# Designing a minibinder for a bacterial DUF4878 domain-containing protein

Target sequence: MRFLKVSLRFFCVGCWIWMASGCGLDPRARFEGEVRGMIAEAQRGKYLELEGAMSAGLKGRIQSEGWEPKAALAVVARRDREEGAMYQLRDVPKLEGSYAEAEIGRVAGGREKRMVVPFVREDGKWRVAAAYRDGRSWEGEDF

Starting binder: SEEEEALIEEAMERLSERIRERERSGRGSAEELVESALDFLREVFGLDDEYARELARSLRRAVRS

Modelled complex:
Amino acid sequence: MRFLKVSLRFFCVGCWIWMASGCGLDPRARFEGEVRGMIAEAQRGKYLELEGAMSAGLKGRIQSEGWEPKAALAVVARRDREEGAMYQLRDVPKLEGSYAEAEIGRVAGGREKRMVVPFVREDGKWRVAAAYRDGRSWEGEDF
Amino acid sequence: SEEEEALIEEAMERLSERIRERERSGRGSAEELVESALDFLREVFGLDDEYARELARSLRRAVRS
């Protein structure tokens, strides 16, 4: 009796099923959720775990410049900690098949700098891409 | 964290050895090679000029030690 009730509650919670179904139907919501997950990891100080959020192309580009991906992340972690940086997802200007772009705001020292970050889909996950699809460079902009 | 600082230290040591090797082979001055080694992080991770200069100073010290 007690075991059956617990099992039914875990498997039959309509709210839980309803929320999961909503997320599973909207590619934009999936992308936004995955990006916010990466931001949450950074905010918890888990920068080295963000290596799993790098595409193979990005890791290869970092390594071709003589860096290890985790060492590059450690530099970013030190900078962000020293500056008290916070990140926010501001917009999704592009979401097209296996390519996407997110506009991310970085707030430090009372100023926000917005950057458009490119992503590619790999192994069923969104990962930070090595480059923009249109060949432009990475930029930050003050707002 | 201590792990992050160790990774940065190891990266500076490896980059400094690469720079010394390239300078010995006549492939650029140490100053040019330091700036080249850091340009990527500035472009990809948006490091500002002040932070990039701090890393460059640390790297120059490692190259000359």
């Amino acid at each position: 009796m007690r075991f059956l009730k617990v099992s039914l509650r875990f498997f039959c919670v309509g709210c839980w099923i309803w929320m999961a179904s909503g997320c599973g139907l909207d590619p934009r919501a999936r992308f936004e959720g995955e990006v916010r997950g990466m931001i949450a990891e950074a905010q918890r100080g888990k920068y080295l775990e963000l290596e799993g959020a790098m595409s193979a192309g990005l890791k290869g580009r970092i390594q071709s410049e003589g860096w290890e991906p985790k060492a590059a992340l450690a530099v970013v972690a030190r900078r962000d900690r020293e500056e008290g940086a916070m990140y926010q997802l501001r917009d999704v200007p592009k979401l097209e098949g296996s390519y996407a772009e997110a506009e991310i705001g970085r707030v430090a020292g009372g100023r926000e700098k917005r950057m458009v970050v490119p992503f590619v889909r790999e192994d069923g996950k969104w990962r930070v891409a090595a480059a923009y699809r249109d060949g432009r460079s990475w930029e930050g902009e003050d707002f | 964290s201590e792990e992050e600082e160790a990774l940065i230290e190891e990266a500076m040591e490896r980059l400094s050895e690469r720079i010394r090797e390239r300078e010995r082979s006549g492939r650029g001055s140490a100053e040019e090679l330091v700036e080249s080694a850091l340009d990527f992080l500035r472009e990809v991770f948006g490091l500002d000029d002040e932070y990039a200069r701090e890393l460059a100073r640390s790297l120059r010290r490692a190259v000359r030690s």

All structures and binding outcomes here are predicted from computer models of the complex, not measured.

## L15F + F45W + L47A + L55N

What happens when the starting binder's L15 and F45 grow, L47 shrinks and L55 turns polar? Predicted affinity decreases sharply, so the start remains the running best. Originally, binder L15 lies against target G66 and W67, F45 against target I62, A72 and V76, and L47 against target V75 and R79. The mutant cannot be placed reliably on the target, and no single replacement can be blamed.

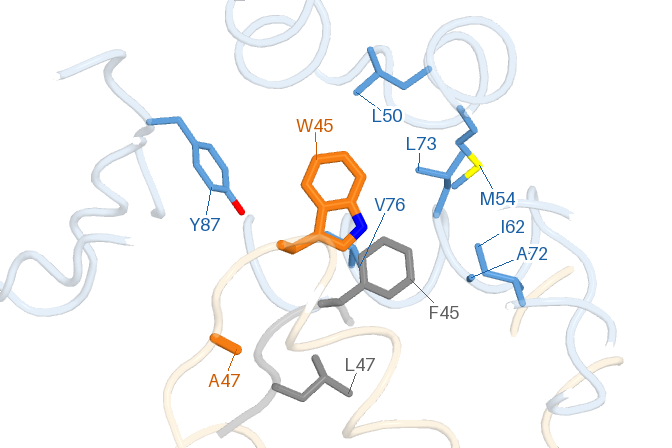
F45W + L47A near target I62, A72 and V76, with old side chains gray, new ones orange and target residues blue. Dashes in these pictures mark polar contacts in a single prediction; some don't hold up in repeat predictions, and the text doesn't count them.

## E4Y + E43W

How do aromatic rings fare in place of glutamates in helices 1 and 2? They are expected to reduce affinity greatly. Binder Y4 gives up E4's salt bridge to target R81 but hydrogen-bonds to the target backbone at G45 and Y47, while binder W43 reaches target S137 and E139. The contacts do not explain so large a drop.

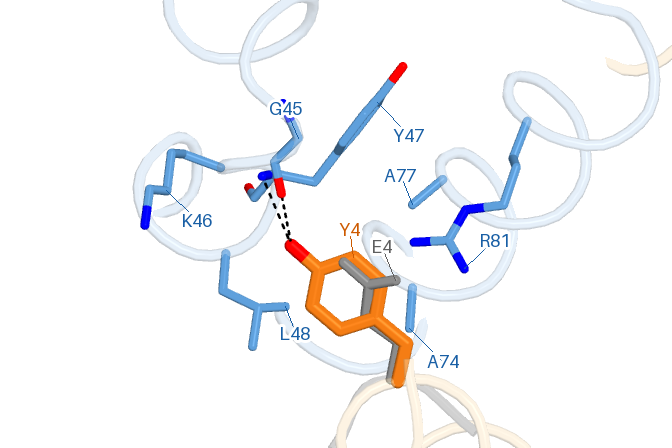
E4Y beside target G45, Y47, L48 and R81.

## E4Q + L15F + F40M + Y51L

What follows from neutralizing E4, adding a ring at 15 and removing the rings at 40 and 51? Predicted affinity falls steeply. In the running best, binder F40 covers target R61, I62 and E65, and binder Y51 rests on target R79. Flat rings suit the hydrocarbon stems of such long side chains, but with no dependable model of this mutant, the cause is uncertain.

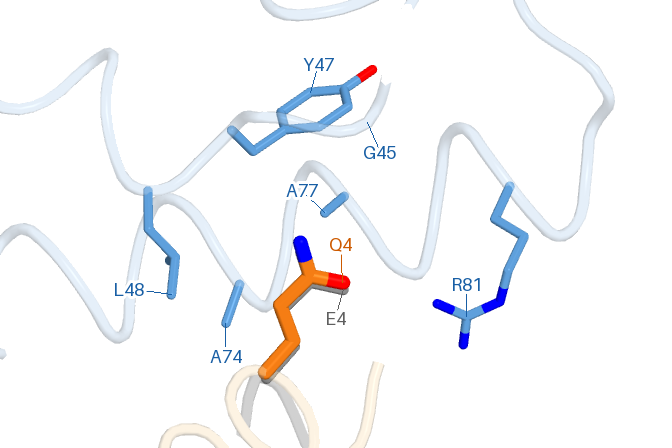
E4Q near target L48, A74 and R81.

## E5L + Y51F

What if E5 becomes hydrophobic and Y51 loses its hydroxyl? The pair is expected to reduce affinity. Binder F51 keeps contact with target R79 and adds R78, but binder L5 cannot replace E5's salt bridge to target R78 and makes no lasting contact. The lost charge pair is a plausible cause.

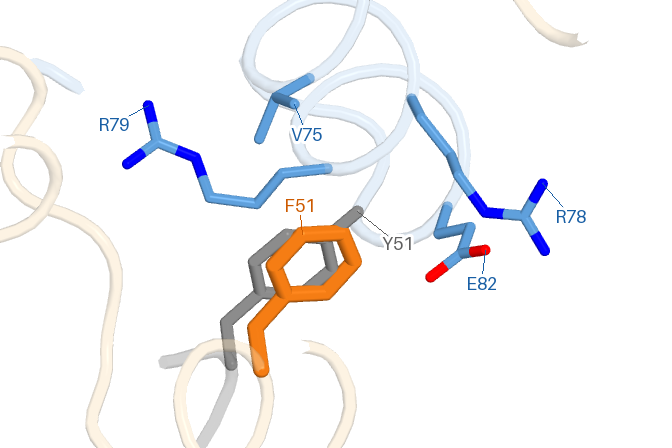
Y51F beside target R78 and R79.

## L7F + L55M

How does the binder respond to phenylalanine in helix 1 and methionine in helix 3? Predicted affinity decreases. Binder F7 still meets target L48 and K70 but trades A74 for A71. Binder M55 rests on target V75, which L55 only grazed. The ring may sit less well against the target helix, though neither replacement is tested alone.

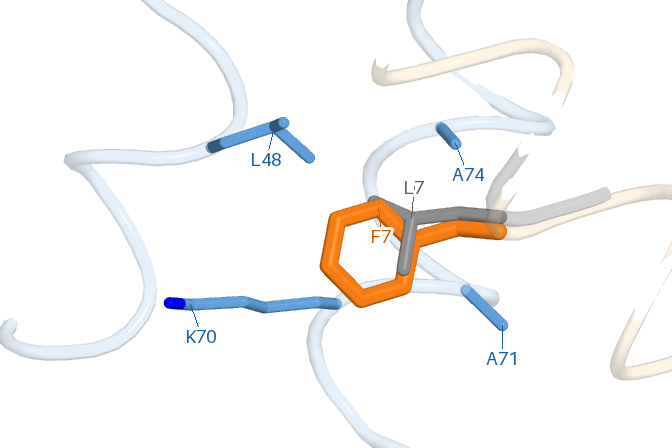
L7F among target L48, K70, A71 and A74.

## E4R + V44I

What comes of reversing the charge at 4 and enlarging V44 in helix 2? A large decrease in affinity is predicted, and no trustworthy binding arrangement emerges. Binder E4 pairs with target R81, which an arginine would probably repel. Binder V44 only skims target L58 and W138, and the isoleucine's effect is unknown.

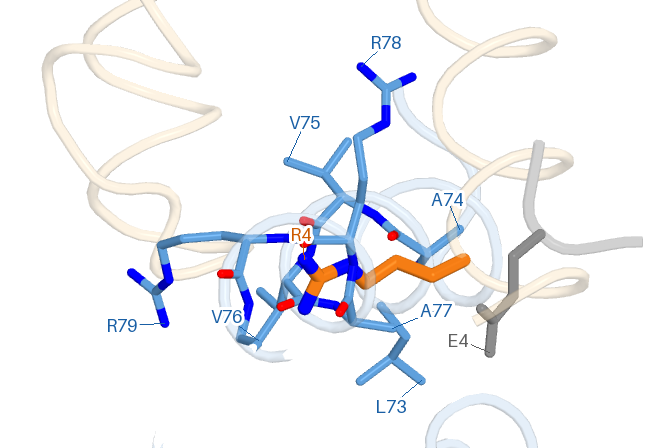
E4R overlaid on the running best's pose, near target A74, A77 and R78.

## E3M + E5A

What if two glutamates early in helix 1 become nonpolar? This is expected to reduce affinity. Binder M3 touches target L48 just as E3 did, but A5 loses the salt bridge to target R78. Binder A37's backbone hydrogen bond to target W67 also disappears. Both mutants lacking E5 fare worse, suggesting that its charge matters.

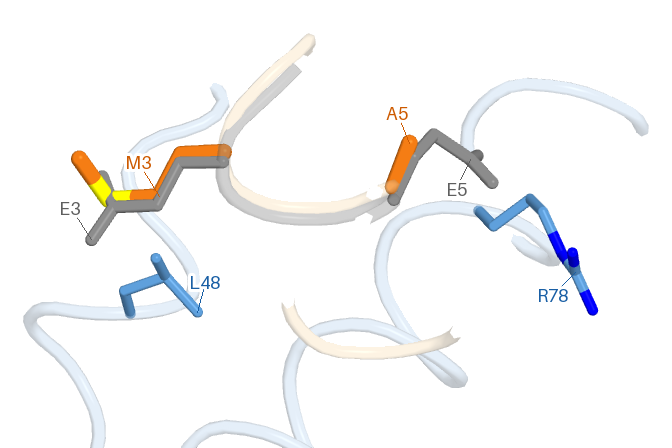
E3M + E5A with target L48 and R78.

## F40W + L41N

How do a larger ring and a polar neighbor fare in helix 2? Predicted affinity decreases. Binder W40 keeps target I62 and E65 and exchanges R61 for W67. Binder N41 hardly reaches target W67, against which L41 was packed. An amide is probably a poor partner for that broad aromatic surface.

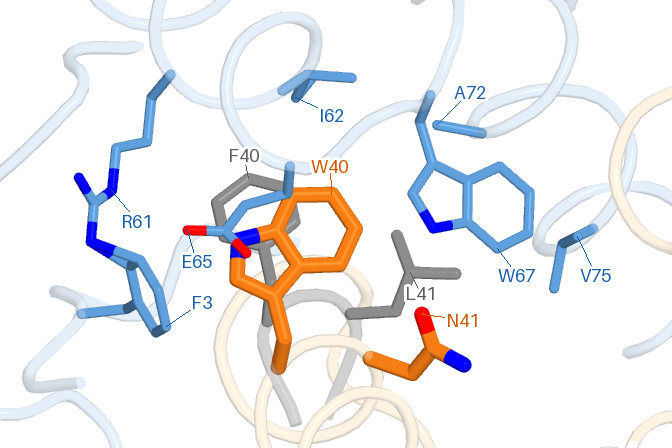
F40W + L41N near target R61, I62, E65 and W67.

## R18V + F40Y + V44E + F45Y

What happens when R18 becomes valine and helix 2 gains hydroxyls and a charge? The combination is expected to reduce affinity greatly, and its placement on the target is unreliable. Valine cannot supply binder R18's side-chain hydrogen bond to the backbone of target E65. Binder Y45 might also bury a hydroxyl among nonpolar target I62, A72 and V76.

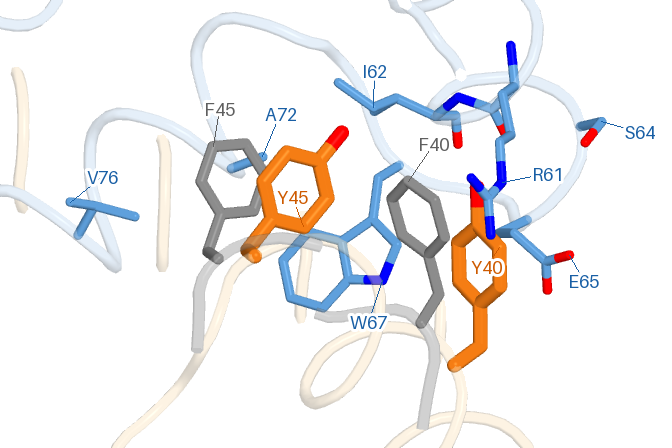
F45Y + F40Y overlaid on the running best's pose, near target I62, E65, A72 and V76.

## E4D + L15F + E43K + F45L

What about a shorter acid at 4, a ring at 15, lysine at 43 and leucine at 45? Predicted affinity drops sharply. Binder D4 keeps the salt bridge to target R81 but leaves L48, binder F15 retains L15's partners, and binder K43 reaches target E139 and G140. Binder L45 loses target I62 and the backbone hydrogen bond to R79, perhaps because leucine fills this site less fully.

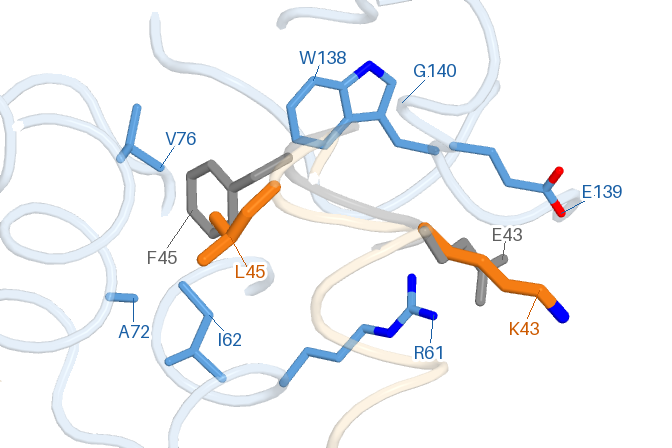
F45L + E43K with target I62, V76, E139 and G140.

## E4D + A37M + L47A + D48N

What if aspartate at 4 accompanies a longer residue 37 and a smaller, uncharged 47–48 loop? Affinity is expected to decrease greatly, with no convincing model of the complex. Asparagine should ease the repulsion between binder D48 and target E83, but alanine would remove much of binder L47's contact with target V75 and R79. Their separate effects remain unknown.

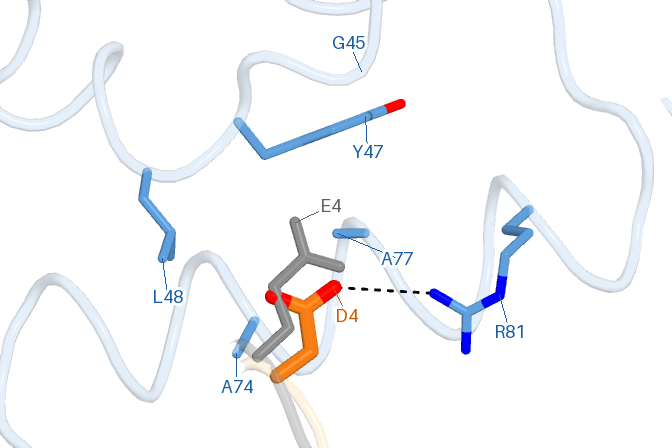
E4D near target L48, A74 and R81.

## E4V + R27E

How does valine at 4 combine with a charge reversal in the first loop? The pair is expected to enhance affinity, and this mutant becomes the running best. Binder V4 keeps target A74 but gives up L48 and the salt bridge to R81, while binder residue 27 has no stable target contact before or after. A compact nonpolar group may suit the alanine surface, but the contacts do not explain the gain.

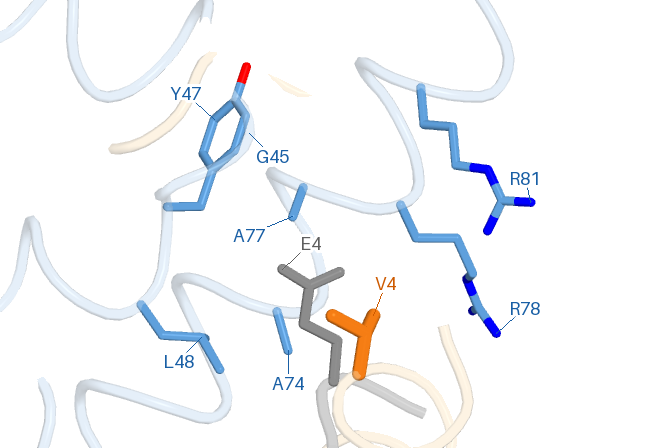
E4V beside target A74, A77 and R81.

## L41I + L55M

What do conservative hydrophobic swaps in helices 2 and 3 do? Predicted affinity is essentially unchanged, so the running best stays. Binder I41 meets target W67 as leucine did, and binder M55 reaches target W67 and V75. Binder A37 regains its hydrogen bond to target W67, which the running best lacks, but binder E43 loses a salt bridge to target R61. These changes may offset each other.

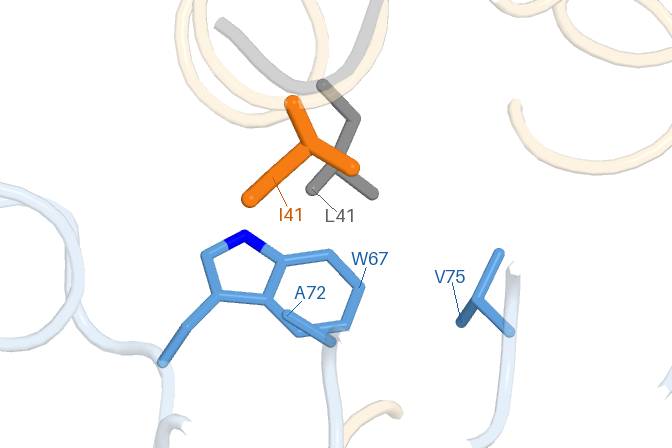
L41I near target W67, A72 and V75.

## M12W + L41I + E43T + Y51Q

What if isoleucine at 41 comes with a bulky residue 12 and neutral polar residues at 43 and 51? Predicted affinity decreases greatly. Binder I41 still touches target W67, but W12 loses the contact M12 made there. Binder T43 trades target R61 and W138 for E139 and G140. Binder Q51 loses Y51's hydrogen bond to target R78 and its packing on R79. Since L41I appeared tolerated before, the other replacements are likelier causes.

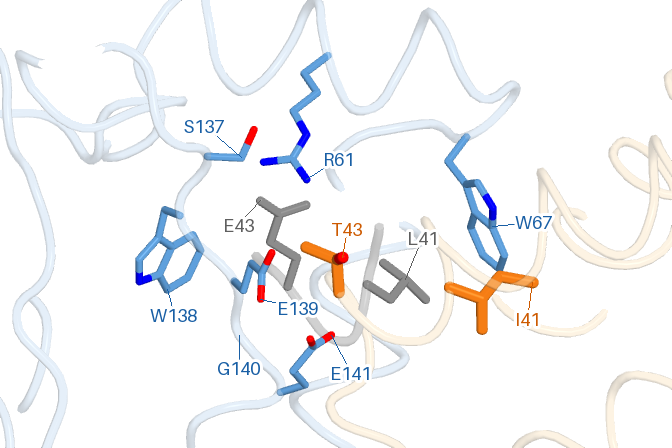
E43T + L41I with target R61, W67, E139 and G140.

## I8Q + L41V + L47K + Y51W

How does the binder handle polar residues at 8 and 47, a smaller 41 and a larger 51? These are expected to reduce affinity severely, and the mutant's position on the target is uncertain. Binder I8 and L47 both rest on target V75, so making them polar may spoil a hydrophobic patch. Binder K47 could also repel target R79.

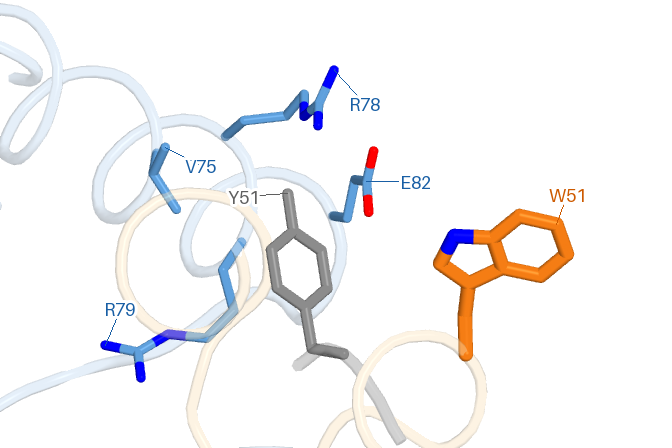
Y51W overlaid on the running best's pose, near target R78, R79 and E82.

## S36K + L38I + Y51F + E54R

What results from placing positive charges in helices 2 and 3 alongside two conservative swaps? Predicted affinity increases, making this the running best. Binder R54 forms a salt bridge with target E82, which the glutamate could not do. Binder F51 gives up the hydrogen bond to target R78 but spreads across V75, R78 and R79. Binder K36 and I38 only brush target E65 and W67, respectively. The new charge pair is a plausible contributor, though it is not isolated.

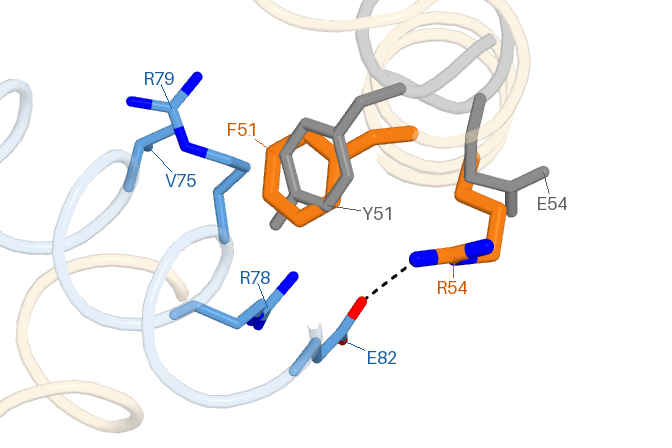
Y51F + E54R with target V75, R78, R79 and E82.

## L7V + A37Y

What happens with a smaller residue 7 and a tyrosine at 37? The pair is expected to enhance affinity and is carried forward. Binder V7 leaves target L48 and settles against K70, A71 and A74. Binder Y37 keeps the backbone hydrogen bond to target W67 and adds packing against E65. Binder F40 also gains target W67 and binder L41 gains target A72, suggesting a closer fit for helix 2.

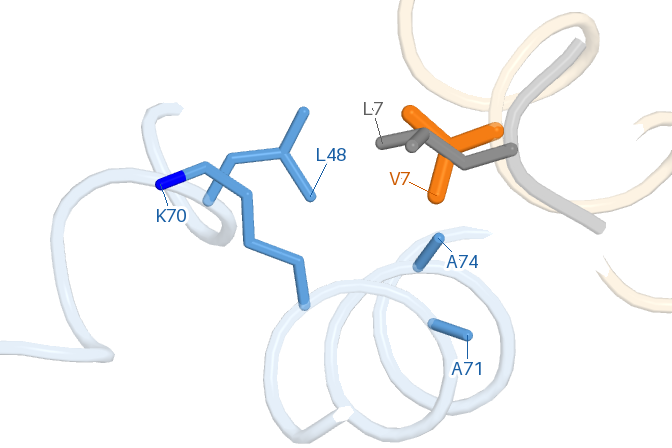
L7V among target L48, K70, A71 and A74.

## The overall best design

The best design carries E4V + L7V + R27E + S36K + A37Y + L38I + Y51F + E54R. Its interface is modeled with confidence, and its predicted affinity is far higher than the starting binder's.

Final sequence: SEEVEAVIEEAMERLSERIRERERSGEGSAEELVEKYIDFLREVFGLDDEFARRLARSLRRAVRS

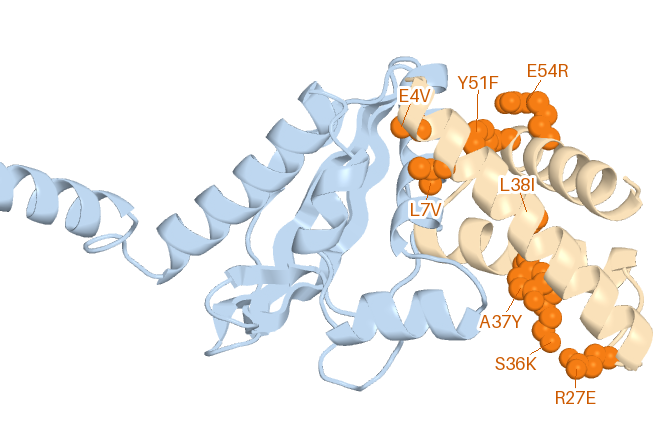
The final complex, with the target pale blue, the binder pale orange and side chains that differ from the start as orange spheres.

## What this target wants from a binder

The predictions favor nonpolar packing along the target helix from K70 to R79, although every replacement came with others, so individual preferences are inferences. In binder helix 1, compact valines at 4 and 7 and isoleucine at 8 suit target A71, A74, V75 and A77. Binder Y37, F40 and L41 cover the target surface around E65 and W67, with isoleucine apparently tolerated at 41. Binder F45 fits against target A72 and V76, while L47 and F51 lie along target R79.

The models also favor complementary charges at the edges: an acid at binder 5 for target R78 and R81, and arginine at binder 54 for target E82.

They argue against removing E5, replacing F40 or F45, enlarging L15, shrinking L47, or putting polar side chains at binder 8, 41 or 47. Every mutant with such a change has lower predicted affinity, and extra contacts from bulky rings do not guarantee a gain.